# Designing a minibinder against a Flavobacterium IPExxxVDY family protein

A tyrosine on a helix of the target lies in the middle of the binding site, with side chains from two binder helices gathered around it. The target is an IPExxxVDY family protein from Flavobacterium, possibly a single domain of it, and the binder has 63 residues.

Target sequence: MAVHKLHLEEFDEIDYQLIAIHSTLEDYRLAYYINQNLPINLKKGNCNIQISNKEGETQFTRFVFEDSKDISWNLVQNQNDVFVPSQNSNQGLFAESNNKFSTKIYLIPEFKKVDYFLKIENGEVKIDVAKITNSIKKIDRVSTVYAVEVEKIKSKNNLIF

Starting binder: NLTEFDKLEQAFRKELRKYAAKGEIDEEYIEDEELLGYMILEEQNNGESIEEVVEEVVKELKQ

The two are predicted to dock like this:
Amino acid sequence: MAVHKLHLEEFDEIDYQLIAIHSTLEDYRLAYYINQNLPINLKKGNCNIQISNKEGETQFTRFVFEDSKDISWNLVQNQNDVFVPSQNSNQGLFAESNNKFSTKIYLIPEFKKVDYFLKIENGEVKIDVAKITNSIKKIDRVSTVYAVEVEKIKSKNNLIF
Amino acid sequence: NLTEFDKLEQAFRKELRKYAAKGEIDEEYIEDEELLGYMILEEQNNGESIEEVVEEVVKELKQ
């Protein structure tokens, strides 16, 4: 008769941890060094994250790993460029070489200074977020690493992938 | 002083050059740092050798 309301609420609330990373490393280098400092093996995922808005459409590369406890790990960049047509499109012959300008699209616009997010879909499995952040902080050219309060993010739909 | 990542980059370029020398791929791929980085991650993640990873990538590039 009674549905297990607690069970449903636990599925709906927080089923992942989100870690923000500030780094000048290229995404593949960051993934490589994360693999050396944590017991995971990120590799380039087959599917990119697609985001579209008024600026245009872009894709975000993700690096993925699913461990033996069914915990899913995703490293994603927070920003990417999109090219838009030049506003002075009457340039004639130069239009094809000069008619594009880039702008940035952010996965989570509230965090424009964040370079990468590490999303850990651990469900009810306990993980030591502090140990994870401390391990990532050891990577050269990683300046700042911290856990994000996911419930306060307005753009959470961009993290469904 | 070369990092382990840089040494792997050099090893992957060396293997790619074999295919470029046979005309199987364009030489521009040897200098594609993103491609090299993705191949390094594939080698890091499993028991595949550098040769196996490059063979798979070359196969995809020919398409």

All structures and changes in binding here come from computation, not measurement.

That tyrosine is target Y32, and nearby lie target Y28, R29, A31, N35, F63 and the loop from N41 to K44. The binder meets them with helices 1 and 3. Each mutant carries substitutions in the best design so far, initially the starting binder, and is compared with it.

## Mutant 1

Problem: Binder I50, in helix 4, has no lasting contact with the target. What follows from changing I to V at position 50?

Solution: The mutant is a poorer predicted binder. V50 makes no lasting contact either, so the interface does not explain the loss; the smaller side chain may support the binder's fold less well.

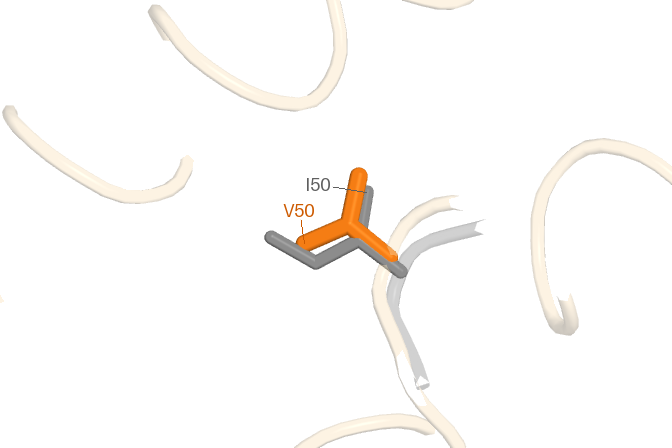
I to V at position 50, with no target residue near enough to draw; close-ups show old side chains gray, new ones orange and target residues blue. Dashes in these pictures mark polar contacts in a single prediction; only those that persist from model to model count as bonds in the text.

## Mutant 2

Problem: Binder E4 grazes target Y32 and Q36. Binder Q44 rests against target Y32 and N35, hydrogen bonding to the Y32 backbone and to N35. What do E to V at position 4 and Q to H at position 44 do?

Solution: They give a far poorer predicted binder, with no reliable placement on the target. Histidine may be unable to reproduce glutamine's hydrogen bonds, though either substitution could be responsible.

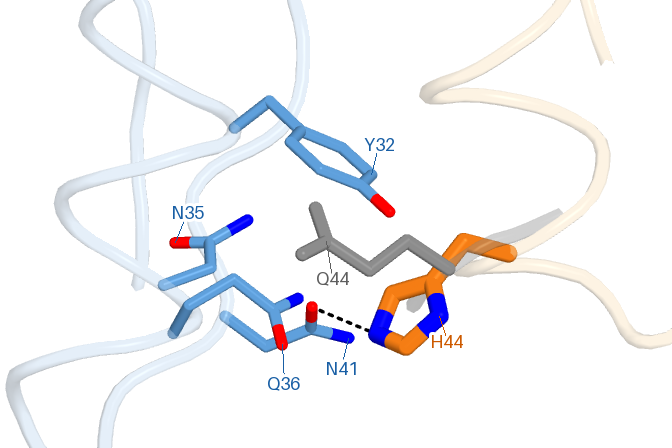
Q to H at position 44, with target Y32, N35, Q36 and N41.

## Mutant 3

Problem: Binder E4 brushes target Y32 and Q36, and binder E34 lies against target Y28. How do E to L at position 4 and E to Q at position 34 fare?

Solution: The result is a poorer predicted binder. L4 only skims Y32, and Q34 still meets Y28. Such similar contacts explain little, although the lost negative charges might matter.

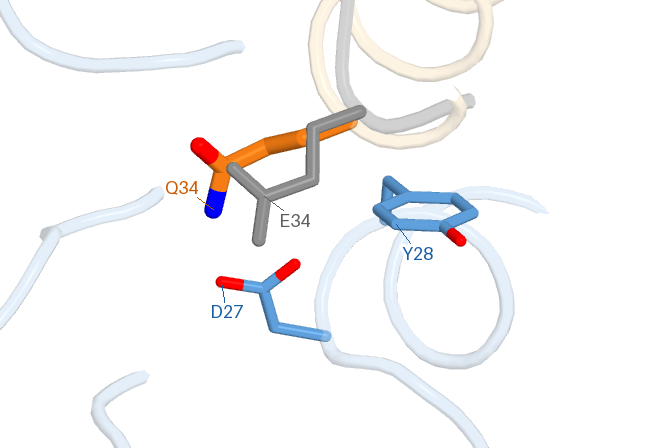
E to Q at position 34, with target D27 and Y28.

## Mutant 4

Problem: Binder D6 forms a salt bridge with target R29, which binder E9 just reaches. Binder L41 nestles among target Y28, A31, Y32 and F63. What comes of D to W at position 6, E to R at position 9 and L to Y at position 41?

Solution: This is a far poorer predicted binder, and its position is uncertain. Losing the salt bridge, placing a positive charge near R29 and crowding the leucine's pocket are all plausible causes.

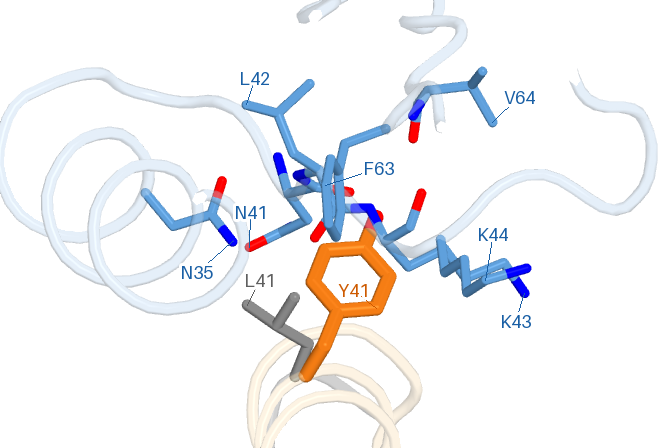
L to Y at position 41, laid onto the earlier design's pose, with target N35, N41, L42, K43, K44, F63 and V64.

## Mutant 5

Problem: Binder D6 pairs with target R29, and binder E34 leans on target Y28. Binder N45 touches target N41 and hydrogen bonds to the target L42 backbone. What happens with D to E at position 6, E to V at position 34 and N to A at position 45?

Solution: A poorer predicted binder emerges, docked differently. E6 has no lasting contact, A45 grazes R29, and V34 sits against target A31, Y32, K43 and F63. Lost polar anchors may let the valine drift into this hydrophobic patch.

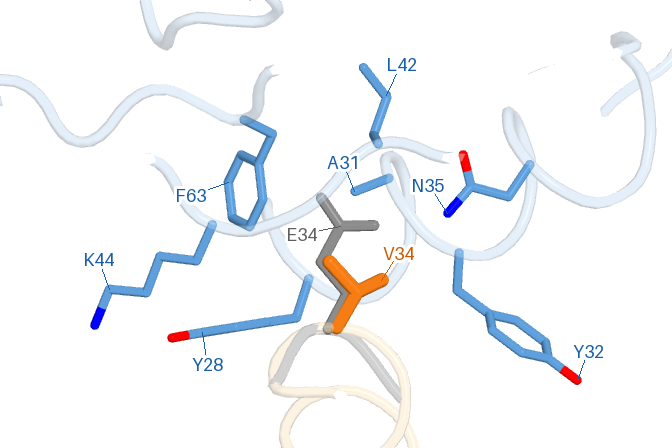
E to V at position 34, the old binder laid onto the new pose, with target Y28, A31, Y32, N35, L42, K44 and F63.

## Mutant 6

Problem: Binder L41 fills the pocket by target A31 and F63, binder E42 brushes target K43, and binder Q44 bonds to target Y32 and N35. What is the effect of L to Q at position 41, E to W at position 42 and Q to F at position 44?

Solution: The mutant is a far poorer predicted binder, without a dependable pose. A polar group in a nonpolar pocket and a ring in place of hydrogen bonds could each do harm.

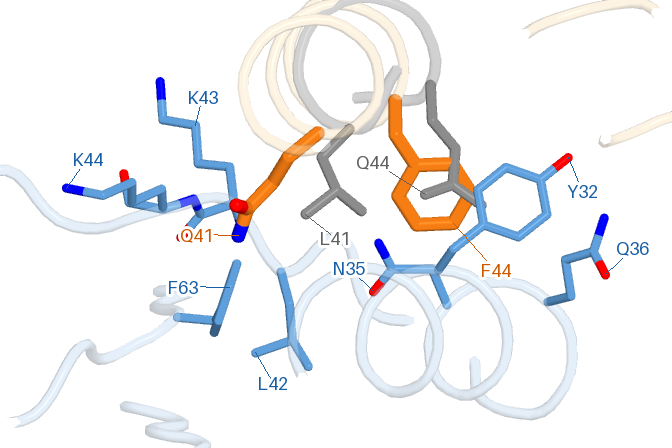
L to Q at position 41 and Q to F at position 44, laid onto the earlier design's pose, with target Y32, N35, Q36, L42, K43, K44 and F63.

## Mutant 7

Problem: Binder D6 pairs with target R29, binder Y38 contacts target Y28, K44 and F63, and binder N45 holds the loop at target N41 and L42. What about D to Q at position 6, Y to W at position 38 and N to F at position 45?

Solution: Together they make a far poorer predicted binder that cannot be placed with confidence. Lost polar bonds or added bulk could account for it.

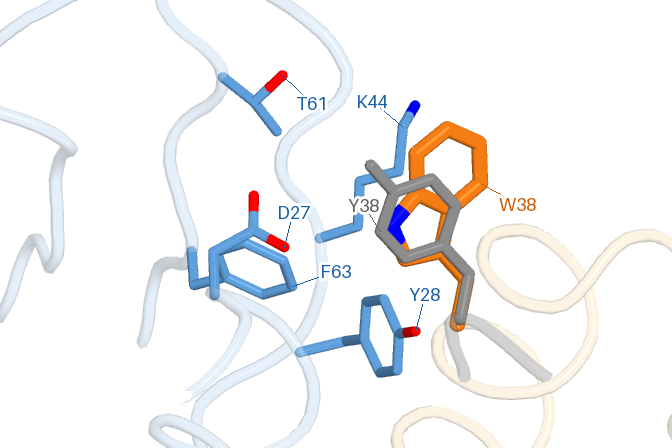
Y to W at position 38, with target D27, Y28, K44, T61 and F63.

## Mutant 8

Problem: Binder D6 offsets the charge of target R29, and binder I40 presses on target Y32. Where do D to N at position 6 and I to K at position 40 lead?

Solution: They lead to a far poorer predicted binder with no settled pose. Asparagine cannot form the salt bridge, and lysine may cover the ring less well; the effects cannot be separated.

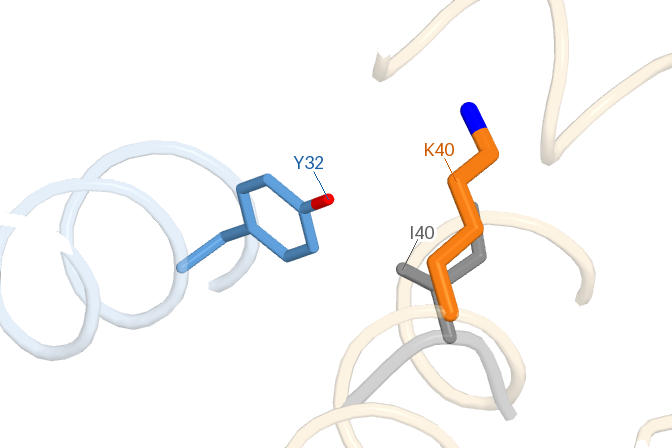
I to K at position 40, with target Y32.

## Mutant 9

Problem: Binder L41 sits among target Y28, A31, Y32 and F63. What does L to D at position 41 do alone?

Solution: It produces a far poorer predicted binder, with no trustworthy docking. Burying a charge among nonpolar groups is probably costly. Together with the tyrosine and glutamine mutants, this suggests the pocket prefers a medium-sized hydrophobic residue.

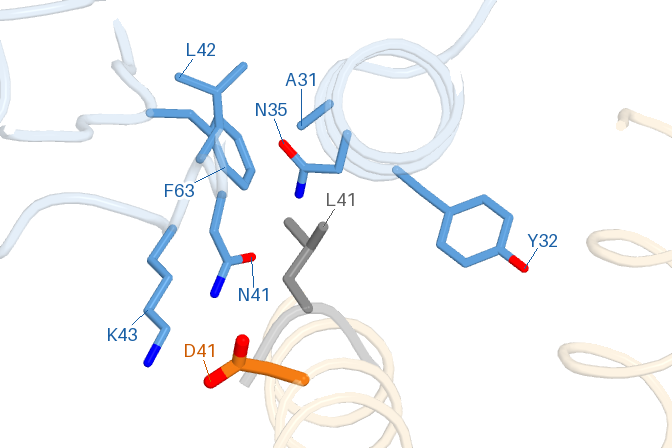
L to D at position 41, with target A31, Y32, N35, N41, L42, K43 and F63.

## Mutant 10

Problem: Binder Q44 hydrogen bonds to target N35 and the target Y32 backbone. How does Q to E at position 44 compare?

Solution: Predicted binding is about the same. E44 loses the backbone bond but stays against Y32 and bonds to target N35 and Q36. Binder L41 gains contact with target K43, and binder N45 trades the target L42 backbone for that of N41. Keeping glutamine's shape and polarity seems sufficient, though Q44 is retained.

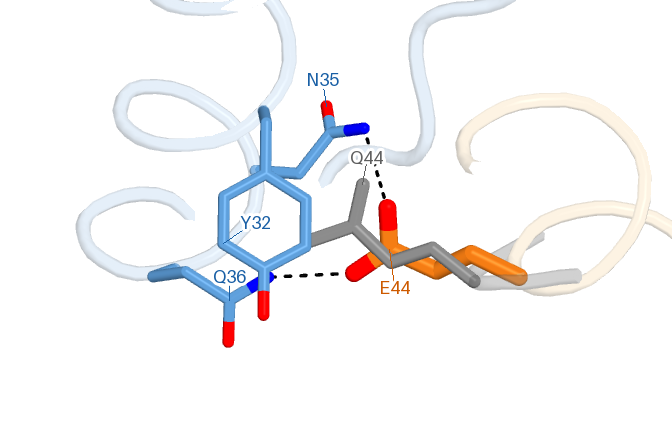
Q to E at position 44, with target Y32, N35 and Q36.

## Mutant 11

Problem: Binder E4 skims target Y32 and Q36, binder E34 meets target Y28, and binder E42 grazes target K43. What results from E to S at position 4, E to D at position 34 and E to P at position 42?

Solution: The result is a far poorer predicted binder whose pose is unresolved. Proline could disrupt helix 3, but it is not tested alone.

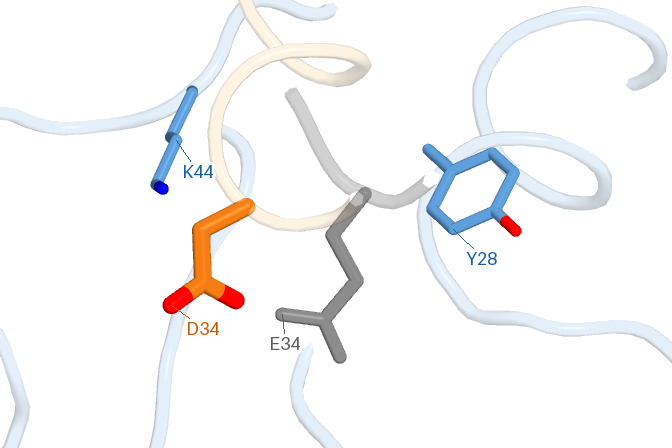
E to D at position 34, with target Y28 and K44.

## Mutant 12

Problem: Binder F5 lies against target Y28, R29 and Y32. What follows from F to Q at position 5?

Solution: This substitution alone makes a far poorer predicted binder, lacking any reliable pose. Glutamine probably cannot replace the broad ring surface that fits against the tyrosines and arginine.

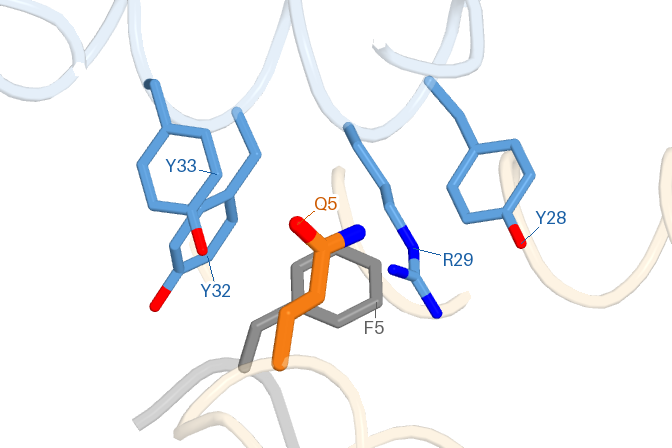
F to Q at position 5, with target Y28, R29, Y32 and Y33.

## Mutant 13

Problem: Binder L35, in helix 3, has no lasting target contact. What does L to F at position 35 do?

Solution: The mutant is a better predicted binder and becomes the best design so far. F35 has no lasting contact either, but binder Y38 gains a hydrogen bond to target D27 while binder L41 leaves target Y28. The ring may act indirectly by adjusting how helix 3 sits.

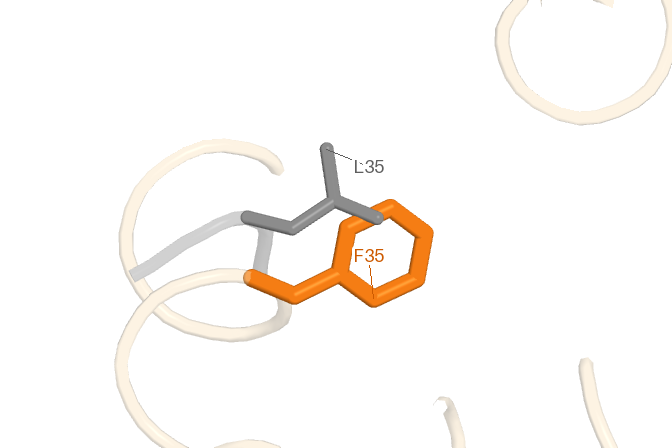
L to F at position 35, with no target residue near enough to draw.

## Mutant 14

Problem: Binder E24, in a loop, makes no lasting contact. Binder Y38 bonds to target D27 and touches target Y28, K44 and F63. How do E to L at position 24 and Y to L at position 38 fare?

Solution: The pair gives a better predicted binder and is carried forward. L24 remains off the interface, while L38 keeps only K44 and F63. The D27 bond is thus dispensable here. Leucine may fit more comfortably, but either substitution could explain the gain.

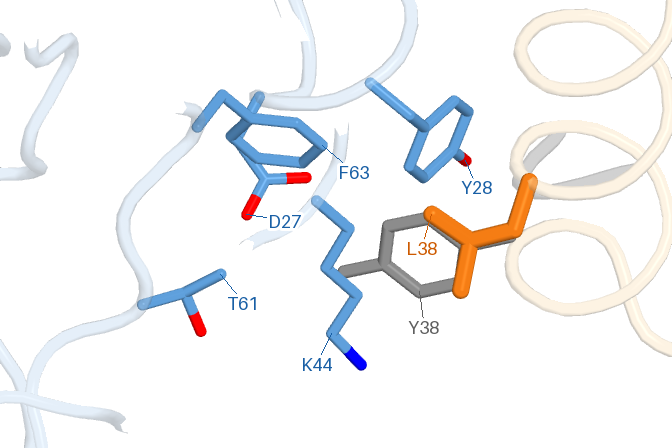
Y to L at position 38, with target D27, Y28, K44, T61 and F63.

## Mutant 15

Problem: Binder E33 sits near target E26, another negative charge. What comes of E to F at position 33?

Solution: It is a poorer predicted binder. F33 only brushes target Y28. Removing repulsion should help, so the contacts do not explain this; an exposed position may simply suit a ring badly.

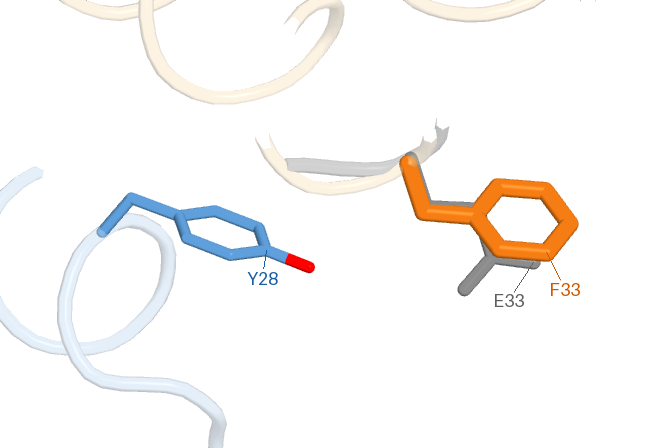
E to F at position 33, with target Y28.

## Mutant 16

Problem: In the best design so far, binder E4 hydrogen bonds to target Y32 and Q36, binder L8 touches Y32, and binder E33 neighbors target E26. What happens with E to P at position 4, L to I at position 8 and E to K at position 33?

Solution: A far poorer predicted binder results. I8 keeps its contact, but P4 merely grazes Y32 and K33 skims target Y28. Binder E9 loses a salt bridge to target R29, and binder N45 its hydrogen bonds to target N41. Losses on both helices suggest a wider shift, with no single cause established.

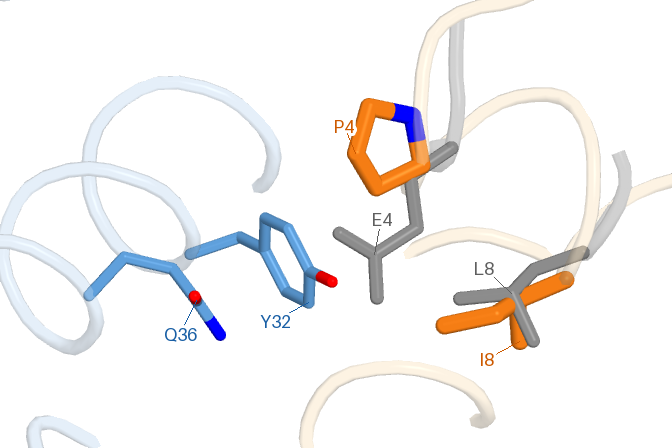
E to P at position 4 and L to I at position 8, with target Y32 and Q36.

## Mutant 17

Problem: Binder K7 has no lasting target contact. What is the effect of K to R at position 7?

Solution: Predicted binding hardly changes, and K7 stays. R7 keeps the charge and also stays off the target. Binder E4 loses its hydrogen bonds to target Y32 and Q36, which suggests they contribute little.

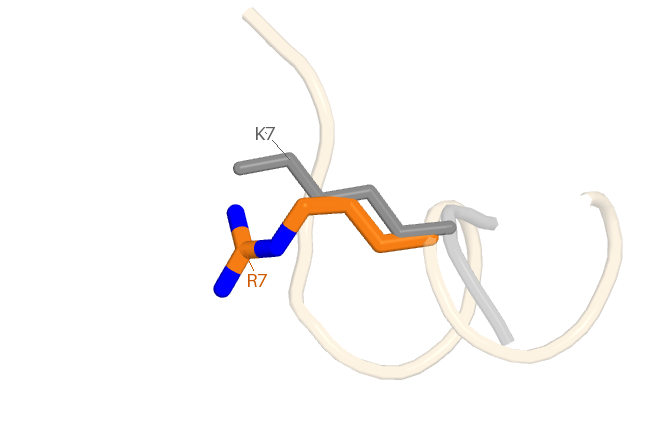
K to R at position 7, with no target residue near enough to draw.

## Mutant 18

Problem: Binder F5 rests on target Y28, R29 and Y32, while binder E43 and V54 make no lasting contact. What do F to Y at position 5, E to K at position 43 and V to A at position 54 do?

Solution: They yield a better predicted binder, which is kept. Y5 contacts R29 and Y32 but not Y28, and K43 and A54 stay off the target. Binder E4 loses its bond to Y32, and binder E9 its salt bridge to R29. The contacts do not explain the gain, though preserving a ring at position 5 probably helps hold the pose.

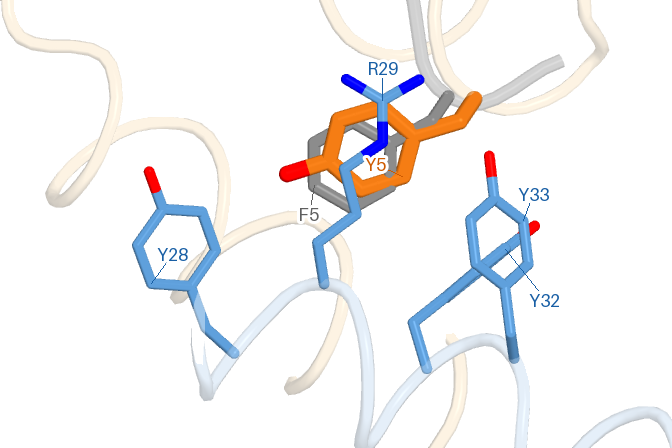
F to Y at position 5, with target Y28, R29, Y32 and Y33.

## The final design

Mutant 18 is the best overall, a far better predicted binder than the start, with a confidently modelled interface. It carries the substitutions of mutants 13, 14 and 18: Y5, L24, F35, L38, K43 and A54.

Final binder: NLTEYDKLEQAFRKELRKYAAKGLIDEEYIEDEEFLGLMILEKQNNGESIEEVAEEVVKELKQ

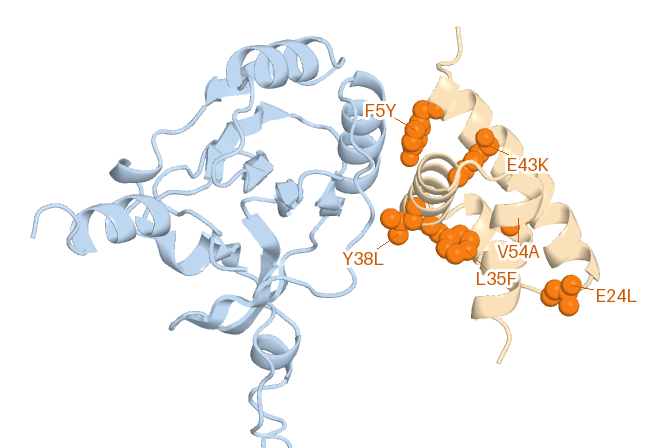
The final complex, with the target pale blue, the binder pale orange and side chains that differ from the start as orange spheres.

## What this target wants

The predictions favor covering target Y32 with an aromatic ring at binder position 5 and hydrophobic residues at 8, 40 and 41. Binder L41 also reaches target A31 and F63, and leucine at 38 suits target K44 and F63.

Around this core, they favor binder D6 opposite target R29, glutamine or glutamate at 44 beside target N35, and binder N45 against the target's N41 loop. The evidence for positions 6, 8, 40 and 45 comes only from combined substitutions. Phenylalanine at 35 is favored without any lasting target contact.

The predictions argue most clearly against aspartate at 41 and glutamine at 5, and less strongly against phenylalanine at 33 and valine at 50. Bulky rings at 41, 44 or 45 and proline in the contacting helices also accompany predicted losses, though never in isolation.